A lone tryptophan sits on a helix of this target, the DUF5615 family PIN-like protein from Synechococcus elongatus, between a run of acidic side chains and a pair of arginines. The binder facing it is an antibody Fv, with residues numbered sequentially along each chain. Every structure and outcome here is a computed prediction, not a laboratory measurement.

The target sequence: MKLLIDENLSPLLAQYAEQRRGYIAEAVHNIGFKRTSDEEIFAYAITHQQVVVTINYKDFLYLAQRLDPHPGVIVIREAGLSRSQQWERLDAALEYLEDLGTDLINQILEVKGIAEFRILQIPPL

The starting design: VH: EVQLVESGGGLVKPGGSLKLSCAASGFDFSDYLMSWVRQTPEKRLEWVAMINYNGRRKYYPDSVKGRFTISRDNAKNTLYLQMSSLRSEDTAMYYCARVGSAFRLAYWGQGTLVTVSA VL: DIQMTQSPASQSASLGESVTITCLASQTVSYLLAWYQQKPGKSPQLLIYAVDKLADGVPSRFSGSGSGTKFSFKISSLQAEDFVSYYCQQALGGRITFGGGTKLEIK

A model of the two together, with the target as the first chain:
């Protein structure tokens, strides 16, 4: 699984995912995008087989309904998290997905807390 | 500079036990996924264990699962491999490696030799 | 686990020639494929990761390619120091397996 960290999250999450868990990860901040829409970010992620990590549930829910098949989306639902707390949520989410042993193709993983996850099939079957 | 130094290898009888250590320096050890890889006398490379940065997740191939335990002490910057129920086919040079993105192994120690012989 | 069949097991070549080493996976693997060089008496050294990305300090005469089940490693314009052993590695699902190795010998 490859990750794309949305610009509203710390770009250090990509570095942590790589160093601490061995994932391939990029941050939108570190790619040469100057002013890009969520649609352009999601299209980029689809082309590069990347799971988007974001706090923007509403926009990515809408895009995932329209642009299938997609690699999946991880949405951190809590607001106001520090960088350390953002990593705790992402780390826990990645651990949860490892335990499930499945991909996120056409799915959204909602991260509601360190131990609170919900997977949505988007688009619905 | 990244340095990894293995120790604790030696001669052991079949069924015996041995604990390997790897001293790490030159990087923030607690930020990295770590692995043990062995090379047999026939020069085959075999992955034998991996441990995540905080030590809570450990991974093994079936050939050593239940016999080997990887662990780490982040306060001492040290990686360990506890080997038990050793067999002659466990004879190898054991390398400590730092794991990067895409599970690449860019940094290896010099190895410590384990010989399992009656 | 995924088996990696590396060929050839040995290869003879002359200085300045090009060689290609192949790894076949027992099932489709991800981009998680790497190539290593090992000099006698030394630990392996990373050359290529993520199929085609050169590790830091690795000369451009080394290259990688492939997808699915078949991956290739090429050395262009062989130098004297290149006549050593080479290994592929896959890491799908975080489970690492290596090819059997290729020993490259000078003619």
């Amino acid at each position: 699984m490859k990750l794309l960290i949305d610009e509203n999250l710390s770009p250090l999450l990509a570095q942590y995912a790589e160093q601490r868990r061995g994932y391939i990860a990029e941050a939108v901040h570190n790619i040469g995008f100057k002013r890009t829409s969520d649609e352009e970010i999601f299209a980029y992620a689809i082309t590069h087989q990347q799971v988007v990590v974001t706090i923007n549930y509403k926009d990515f829910l809408y895009l995932a309904q329209r642009l299938d098949p997609h690699p999946g989306v991880i949405v951190i639902r809590e607001a106001g998290l520090s960088r350390s707390q953002q990593w705790e949520r992402l780390d826990a989410a990645l651990e949860y997905l490892e335990d499930l042993g499945t991909d996120l193709i056409n799915q959204i993983l909602e991260v509601k807390g360190i131990a609170e996850f919900r997977i949505l099939q988007i688009p619905p079957l | 500079e990244v340095q990894l130094v293995e120790s604790g290898g030696g001669l052991v009888k079949p069924g015996g036990s041995l604990k390997l250590s790897c001293a790490a320096s030159g990087f923030d050890f607690s930020d990295y996924l770590m692995s043990w890889v062995r090379q047999t006398p026939e020069k085959r490379l075999e992955w034998v264990a991996m441990i995540n940065y905080n030590g809570r997740r450990k991974y093994y191939p079936d050939s050593v699962k239940g016999r080997f335990t990887i662990s780490r002490d982040n306060a001492k910057n040290t990686l360990y491999l506890q080997m038990s129920s050793l067999r002659s086919e466990d004879t190898a040079m054991y390398y400590c490696a730092r794991v990067g993105s895409a599970f690449r192994l860019a940094y290896w120690g010099q190895g410590t030799l384990v010989t399992v012989s009656a | 686990d995924i088996q990696m069949t590396q060929s050839p097991a040995s290869q003879s070549a002359s200085l300045g020639e090009s060689v290609t080493i192949t790894c076949l996976a027992s099932q489709t693997v991800s981009y998680l494929l790497a190539w290593y060089q090992q000099k006698p008496g030394k630990s392996p050294q990373l050359l290529i990761y993520a199929v085609d990305k050169l590790a830091d300090g690795v000369p451009s005469r080394f290259s990688g390619s492939g997808s699915g089940t078949k991956f290739s490693f090429k050395i262009s314009s062989l130098q004297a120091e290149d006549f050593v052993s080479y290994y592929c590695q896959q890491a799908l699902g975080g489970r690492i397996t290596f090819g059997g190795g290729t020993k490259l010998e000078i003619k």

At the start, heavy CDR-H1 meets target Q19 and R20, while CDR-H2 reaches W87 and the acidic D91, E95, E98 and D99. CDR-H3 lies along target E18, G22 and I24, and light Y31 rests against target K2. Each candidate is compared with the parent, the best design so far.

The first candidate, heavy Y53->S, ranks far lower. The tyrosine lies against target R20, W87 and D91 and hydrogen bonds to W87 and D91. With serine, the binder cannot be placed reliably. Serine keeps a hydroxyl, but probably lacks the reach and broad face to bridge these residues.

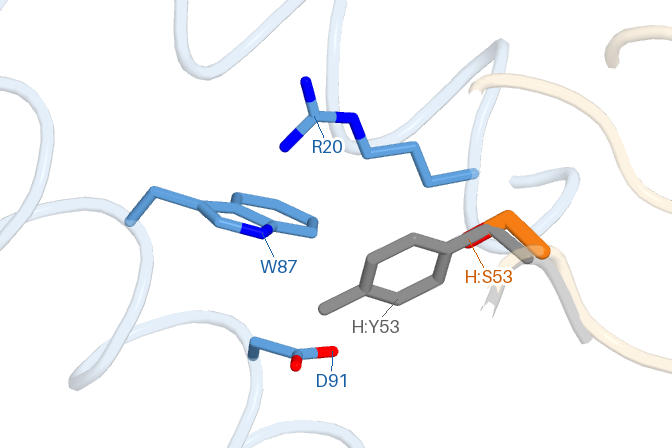
Heavy Y53->S beside target R20, W87 and D91, with the old side chain gray, the new one orange and the target blue. Only one of the repeated predictions is pictured each time, with dashes for its possible hydrogen bonds; the text follows the consensus of the predictions, so the two can differ.

With heavy D31->P, predicted affinity falls sharply. The aspartate forms a salt bridge with target R20, and the proline variant has no dependable binding geometry. Proline removes both the charge and the backbone NH and constrains the loop, any of which could matter.

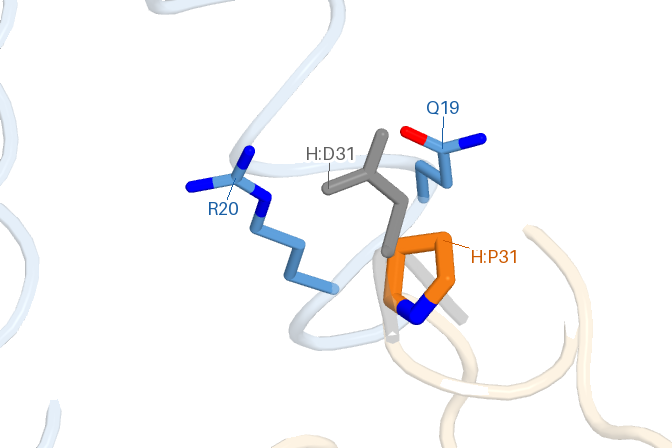
Heavy D31->P with target Q19 and R20.

The next candidate combines heavy L33->F, N54->S and S101->N with light Y31->F, and scores far below the parent. In the parent, heavy L33 makes a backbone hydrogen bond with target Q19, heavy N54 grazes D91, heavy S101 contacts E18 and light Y31 contacts K2. The variant's placement is uncertain, and no single edit can be blamed.

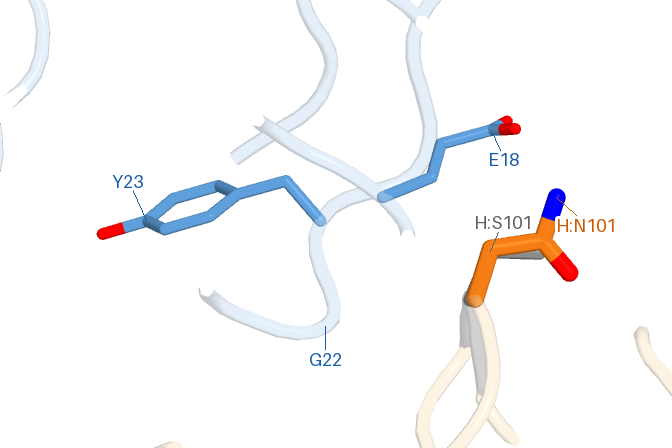
Heavy S101->N, laid onto the parent's pose, with target E18, G22 and Y23.

Heavy L33->F and R57->V, together with light Y31->Q and L32->V, are predicted to destabilize the complex severely. Valine cannot reproduce heavy R57's salt bridges to target E95 and D99. That is a plausible cost, but residues near target Q19, K2 and I24 change too, and no trustworthy pose emerges to separate the effects.

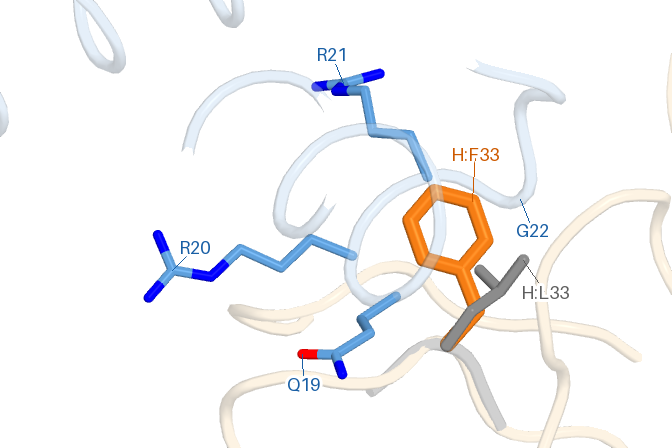
Heavy L33->F, laid onto the parent's pose, with target Q19, R20, R21 and G22.

Heavy G100->Y leaves predicted binding about the same. Glycine only skims target E18 and G22, whereas tyrosine settles against E18 and Q19, and heavy S101 gains a hydrogen bond to E18. Meanwhile, heavy Y53 loses its packing against target D91, so the changes may cancel. The parent stays.

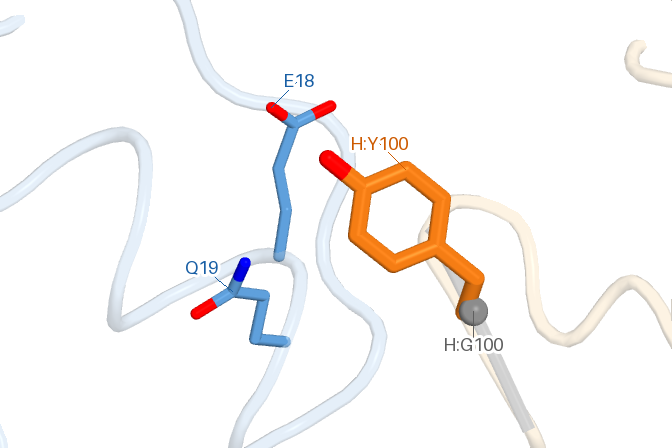
Heavy G100->Y with target E18 and Q19.

Heavy D31->E also ranks level with the parent. The longer acid keeps the salt bridge to target R20 and adds a backbone hydrogen bond with it. The position seems to accept either length, and aspartate remains.

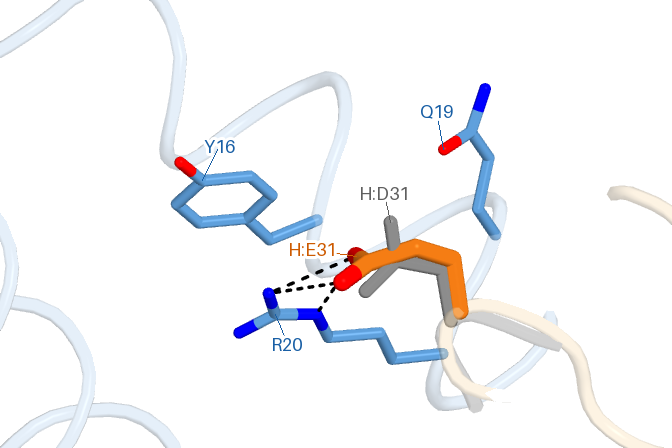
Heavy D31->E with target Y16, Q19 and R20.

For heavy L33->I, Y59->V and S101->E plus light Y31->V, predicted binding is much weaker. Valine cannot make heavy Y59's hydrogen bond to target E98, and glutamate at heavy 101 would bring a negative charge near target E18. The residues meeting target Q19 and K2 also change. Without a reliable pose, all remain suspects.

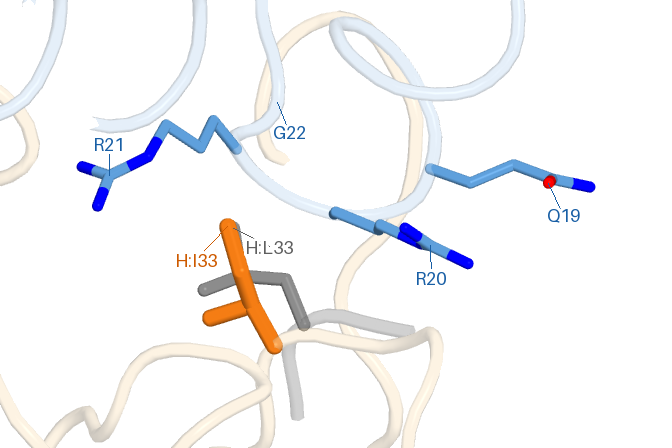
Heavy L33->I with target Q19, R20, R21 and G22.

Predicted affinity rises with heavy N52->I. Like asparagine, isoleucine only brushes target R20 and R21, so its own contacts do not explain the gain. Next door, however, heavy Y53 acquires a backbone hydrogen bond with target R20, suggesting that the branched side chain helps position the loop. This candidate becomes the parent.

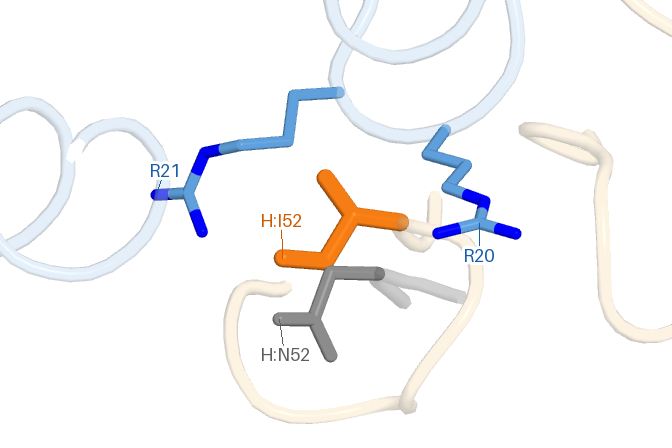
Heavy N52->I with target R20 and R21.

Light L32->Y makes no appreciable difference to predicted affinity. Leucine has only a glancing contact with target I24, while tyrosine reaches the backbone of target M1 with a hydrogen bond. A bond at the rim may do little more than replace one to water. The edit is not kept.

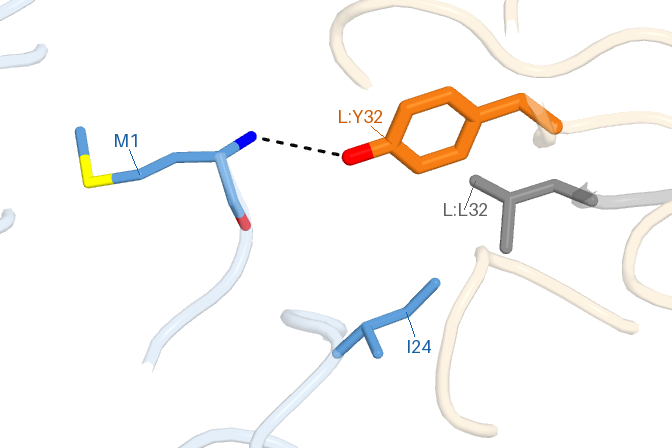
Light L32->Y with target M1 and I24.

Heavy Y32->F scores about even with the parent. Both rings lie against target Q19, so the hydroxyl appears dispensable here. Elsewhere, heavy R56 comes close to the like-charged target R21. Tyrosine stays.

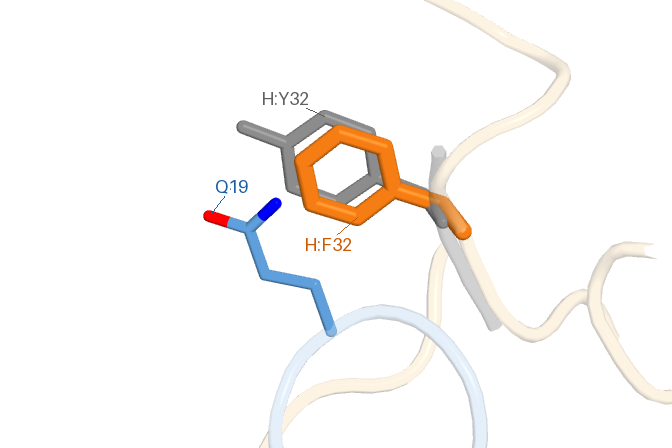
Heavy Y32->F with target Q19.

Heavy L33->K is predicted to destabilize the complex greatly. Leucine's backbone hydrogen bond with target Q19 is one that lysine could make in principle, yet the variant finds no convincing pose. That points to the side chain, perhaps because it brings positive charge near target R20 and R21.

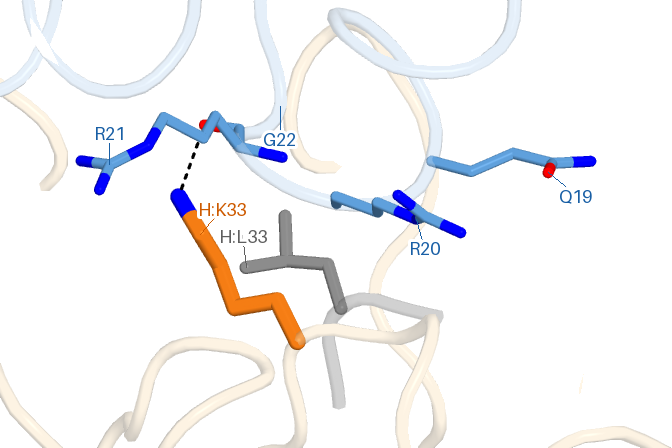
Heavy L33->K with target Q19, R20, R21 and G22.

The candidate with heavy L33->H ranks far below the parent, again without a clear binding geometry. Histidine is mostly uncharged, so repulsion alone is an unlikely explanation for this position. Leucine's hydrophobic shape may be what holds the backbone against target Q19, which would also fit the earlier candidates containing phenylalanine or isoleucine.

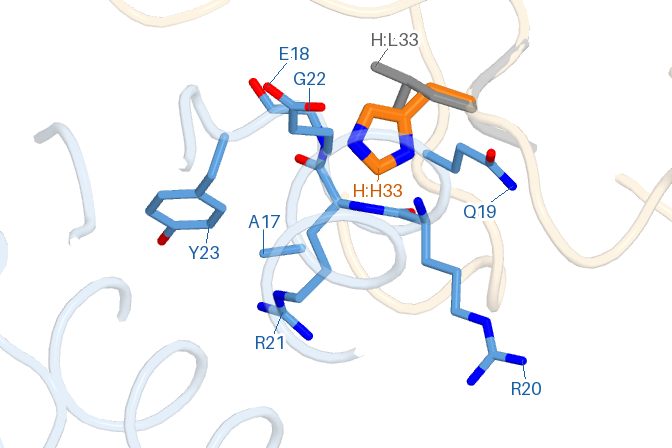
Heavy L33->H, laid onto the parent's pose, with target A17 through Y23.

Predicted affinity falls steeply with heavy R57->Y. In this parent, the arginine lies along target E95 and forms salt bridges with E95, E98 and D99. The tyrosine variant cannot be positioned with confidence. A neutral ring is probably a poor substitute for a flexible cation among these carboxylates.

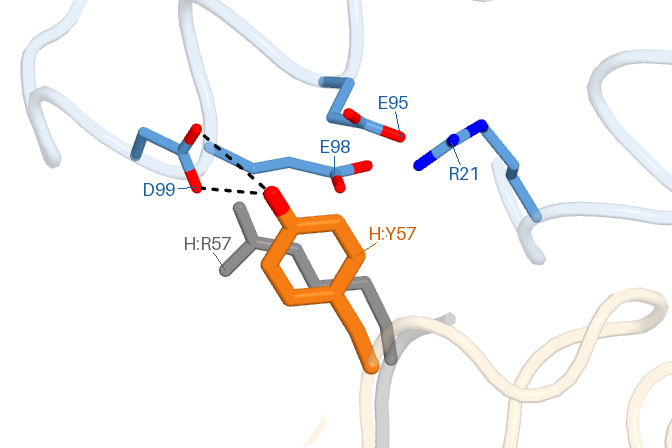
Heavy R57->Y with target R21, E95, E98 and D99.

With light G94->Q, predicted binding is much stronger. Glycine makes no consistent contact, but glutamine reaches across to rest against target E98, and light Y31 gains a hydrogen bond to the backbone of target M1. The edit seems to extend the interface and seat the light chain more closely. This candidate is the new parent.

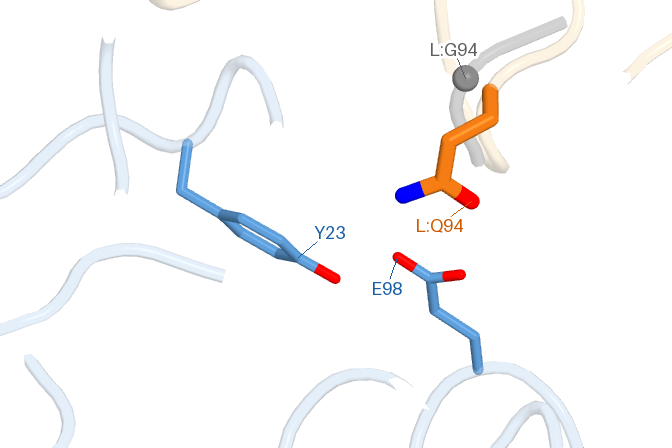
Light G94->Q, with the old binder laid onto the new pose, beside target Y23 and E98.

Heavy D31->N and F103->Y, combined with light L32->Y and G93->R, score above the parent. Heavy N31 trades the salt bridge with target R20 for a hydrogen bond. Heavy Y103 keeps phenylalanine's contact with target G22 and adds a hydrogen bond to the backbone of R21. On the light chain, two positions without consistent contacts now reach the target: Y32 bonds to the M1 backbone and R93 grazes G101.

Backbone groups make natural partners for tyrosine hydroxyls, but no one edit can claim the gain, and light L32->Y alone was neutral in an earlier parent. All four carry forward.

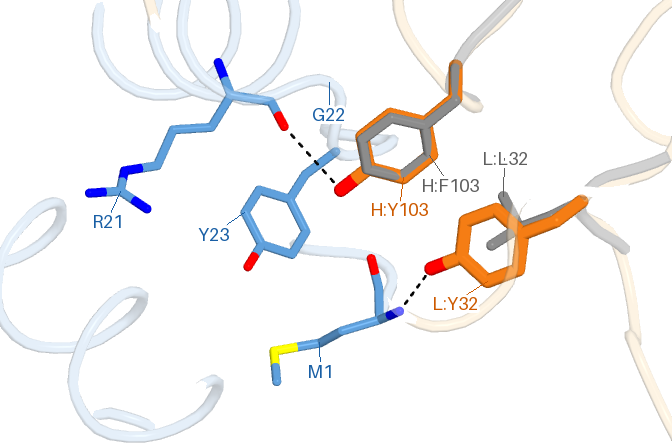
Heavy F103->Y and light L32->Y with target M1, R21, G22 and Y23.

A candidate carrying heavy R57->Y, G100->S and A102->L with light Y31->T ranks much lower, and its pose is unresolved. Heavy R57->Y, already costly alone, removes the charge facing the acidic helix and could be explanation enough. The other edits alter residues near target E18, G22, I24, M1 and K2, but their effects cannot be disentangled.

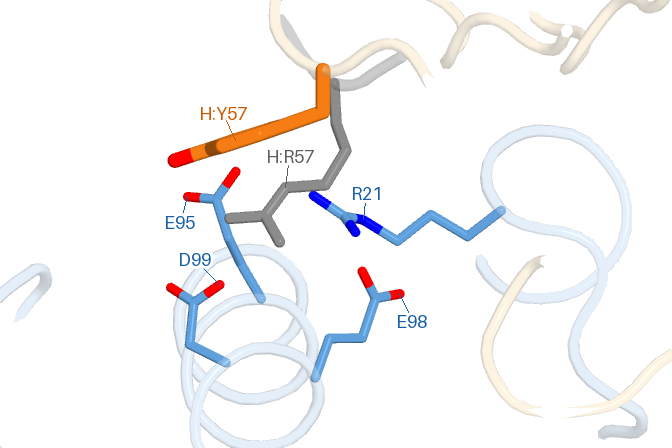
Heavy R57->Y, laid onto the parent's pose, with target R21, E95, E98 and D99.

Heavy Y103->E gives weaker predicted binding. Glutamate still contacts target G22 and makes a backbone hydrogen bond with it, but tyrosine's bond to the R21 backbone disappears. An aromatic ring probably covers this glycine better than a charged group that prefers water. The parent stands.

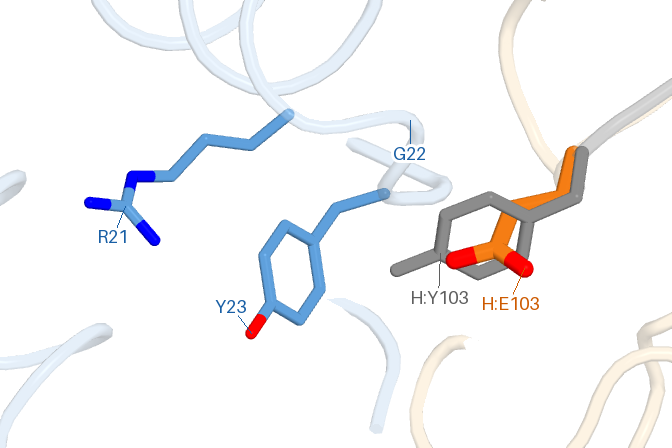
Heavy Y103->E with target R21, G22 and Y23.

The best design overall carries heavy D31->N, N52->I and F103->Y with light L32->Y, G93->R and G94->Q. It ranks far above the start, and its interface is predicted with confidence.

The final design: VH: EVQLVESGGGLVKPGGSLKLSCAASGFDFSNYLMSWVRQTPEKRLEWVAMIIYNGRRKYYPDSVKGRFTISRDNAKNTLYLQMSSLRSEDTAMYYCARVGSAYRLAYWGQGTLVTVSA VL: DIQMTQSPASQSASLGESVTITCLASQTVSYYLAWYQQKPGKSPQLLIYAVDKLADGVPSRFSGSGSGTKFSFKISSLQAEDFVSYYCQQALRQRITFGGGTKLEIK

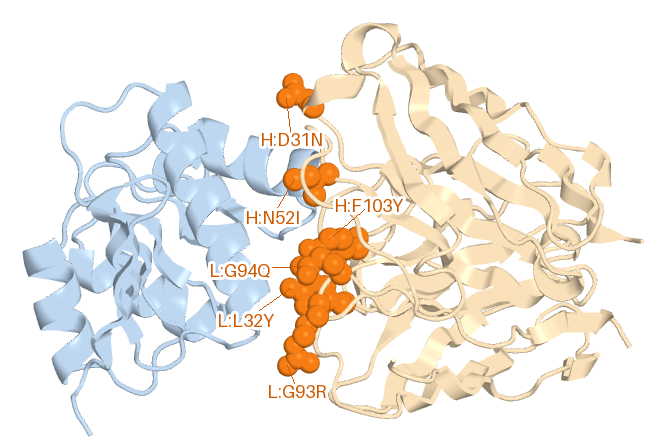
The whole final complex, with the target pale blue, the binder pale orange and side chains that differ from the start as orange spheres.

Against this target, the predictions favor tyrosine at heavy 53 to span target R20, W87 and D91, arginine at heavy 57 to meet E95, E98 and D99, and leucine at heavy 33 beside Q19 and R21. Isoleucine at heavy 52 appears to support that core, and glutamine at light 94 extends it along target E98. Heavy 103 does best with an aromatic ring over target G22, and the light-chain tyrosines at 31 and 32 reach the M1 backbone, though their individual value is unproven.

There is more freedom at heavy 31, where an acid or an amide can meet target R20, and at heavy 32, where either tyrosine or phenylalanine suits target Q19. The predictions argue against proline at heavy 31, lysine or histidine at heavy 33, shrinking heavy 53, removing the charge at heavy 57 and placing an acid at heavy 103.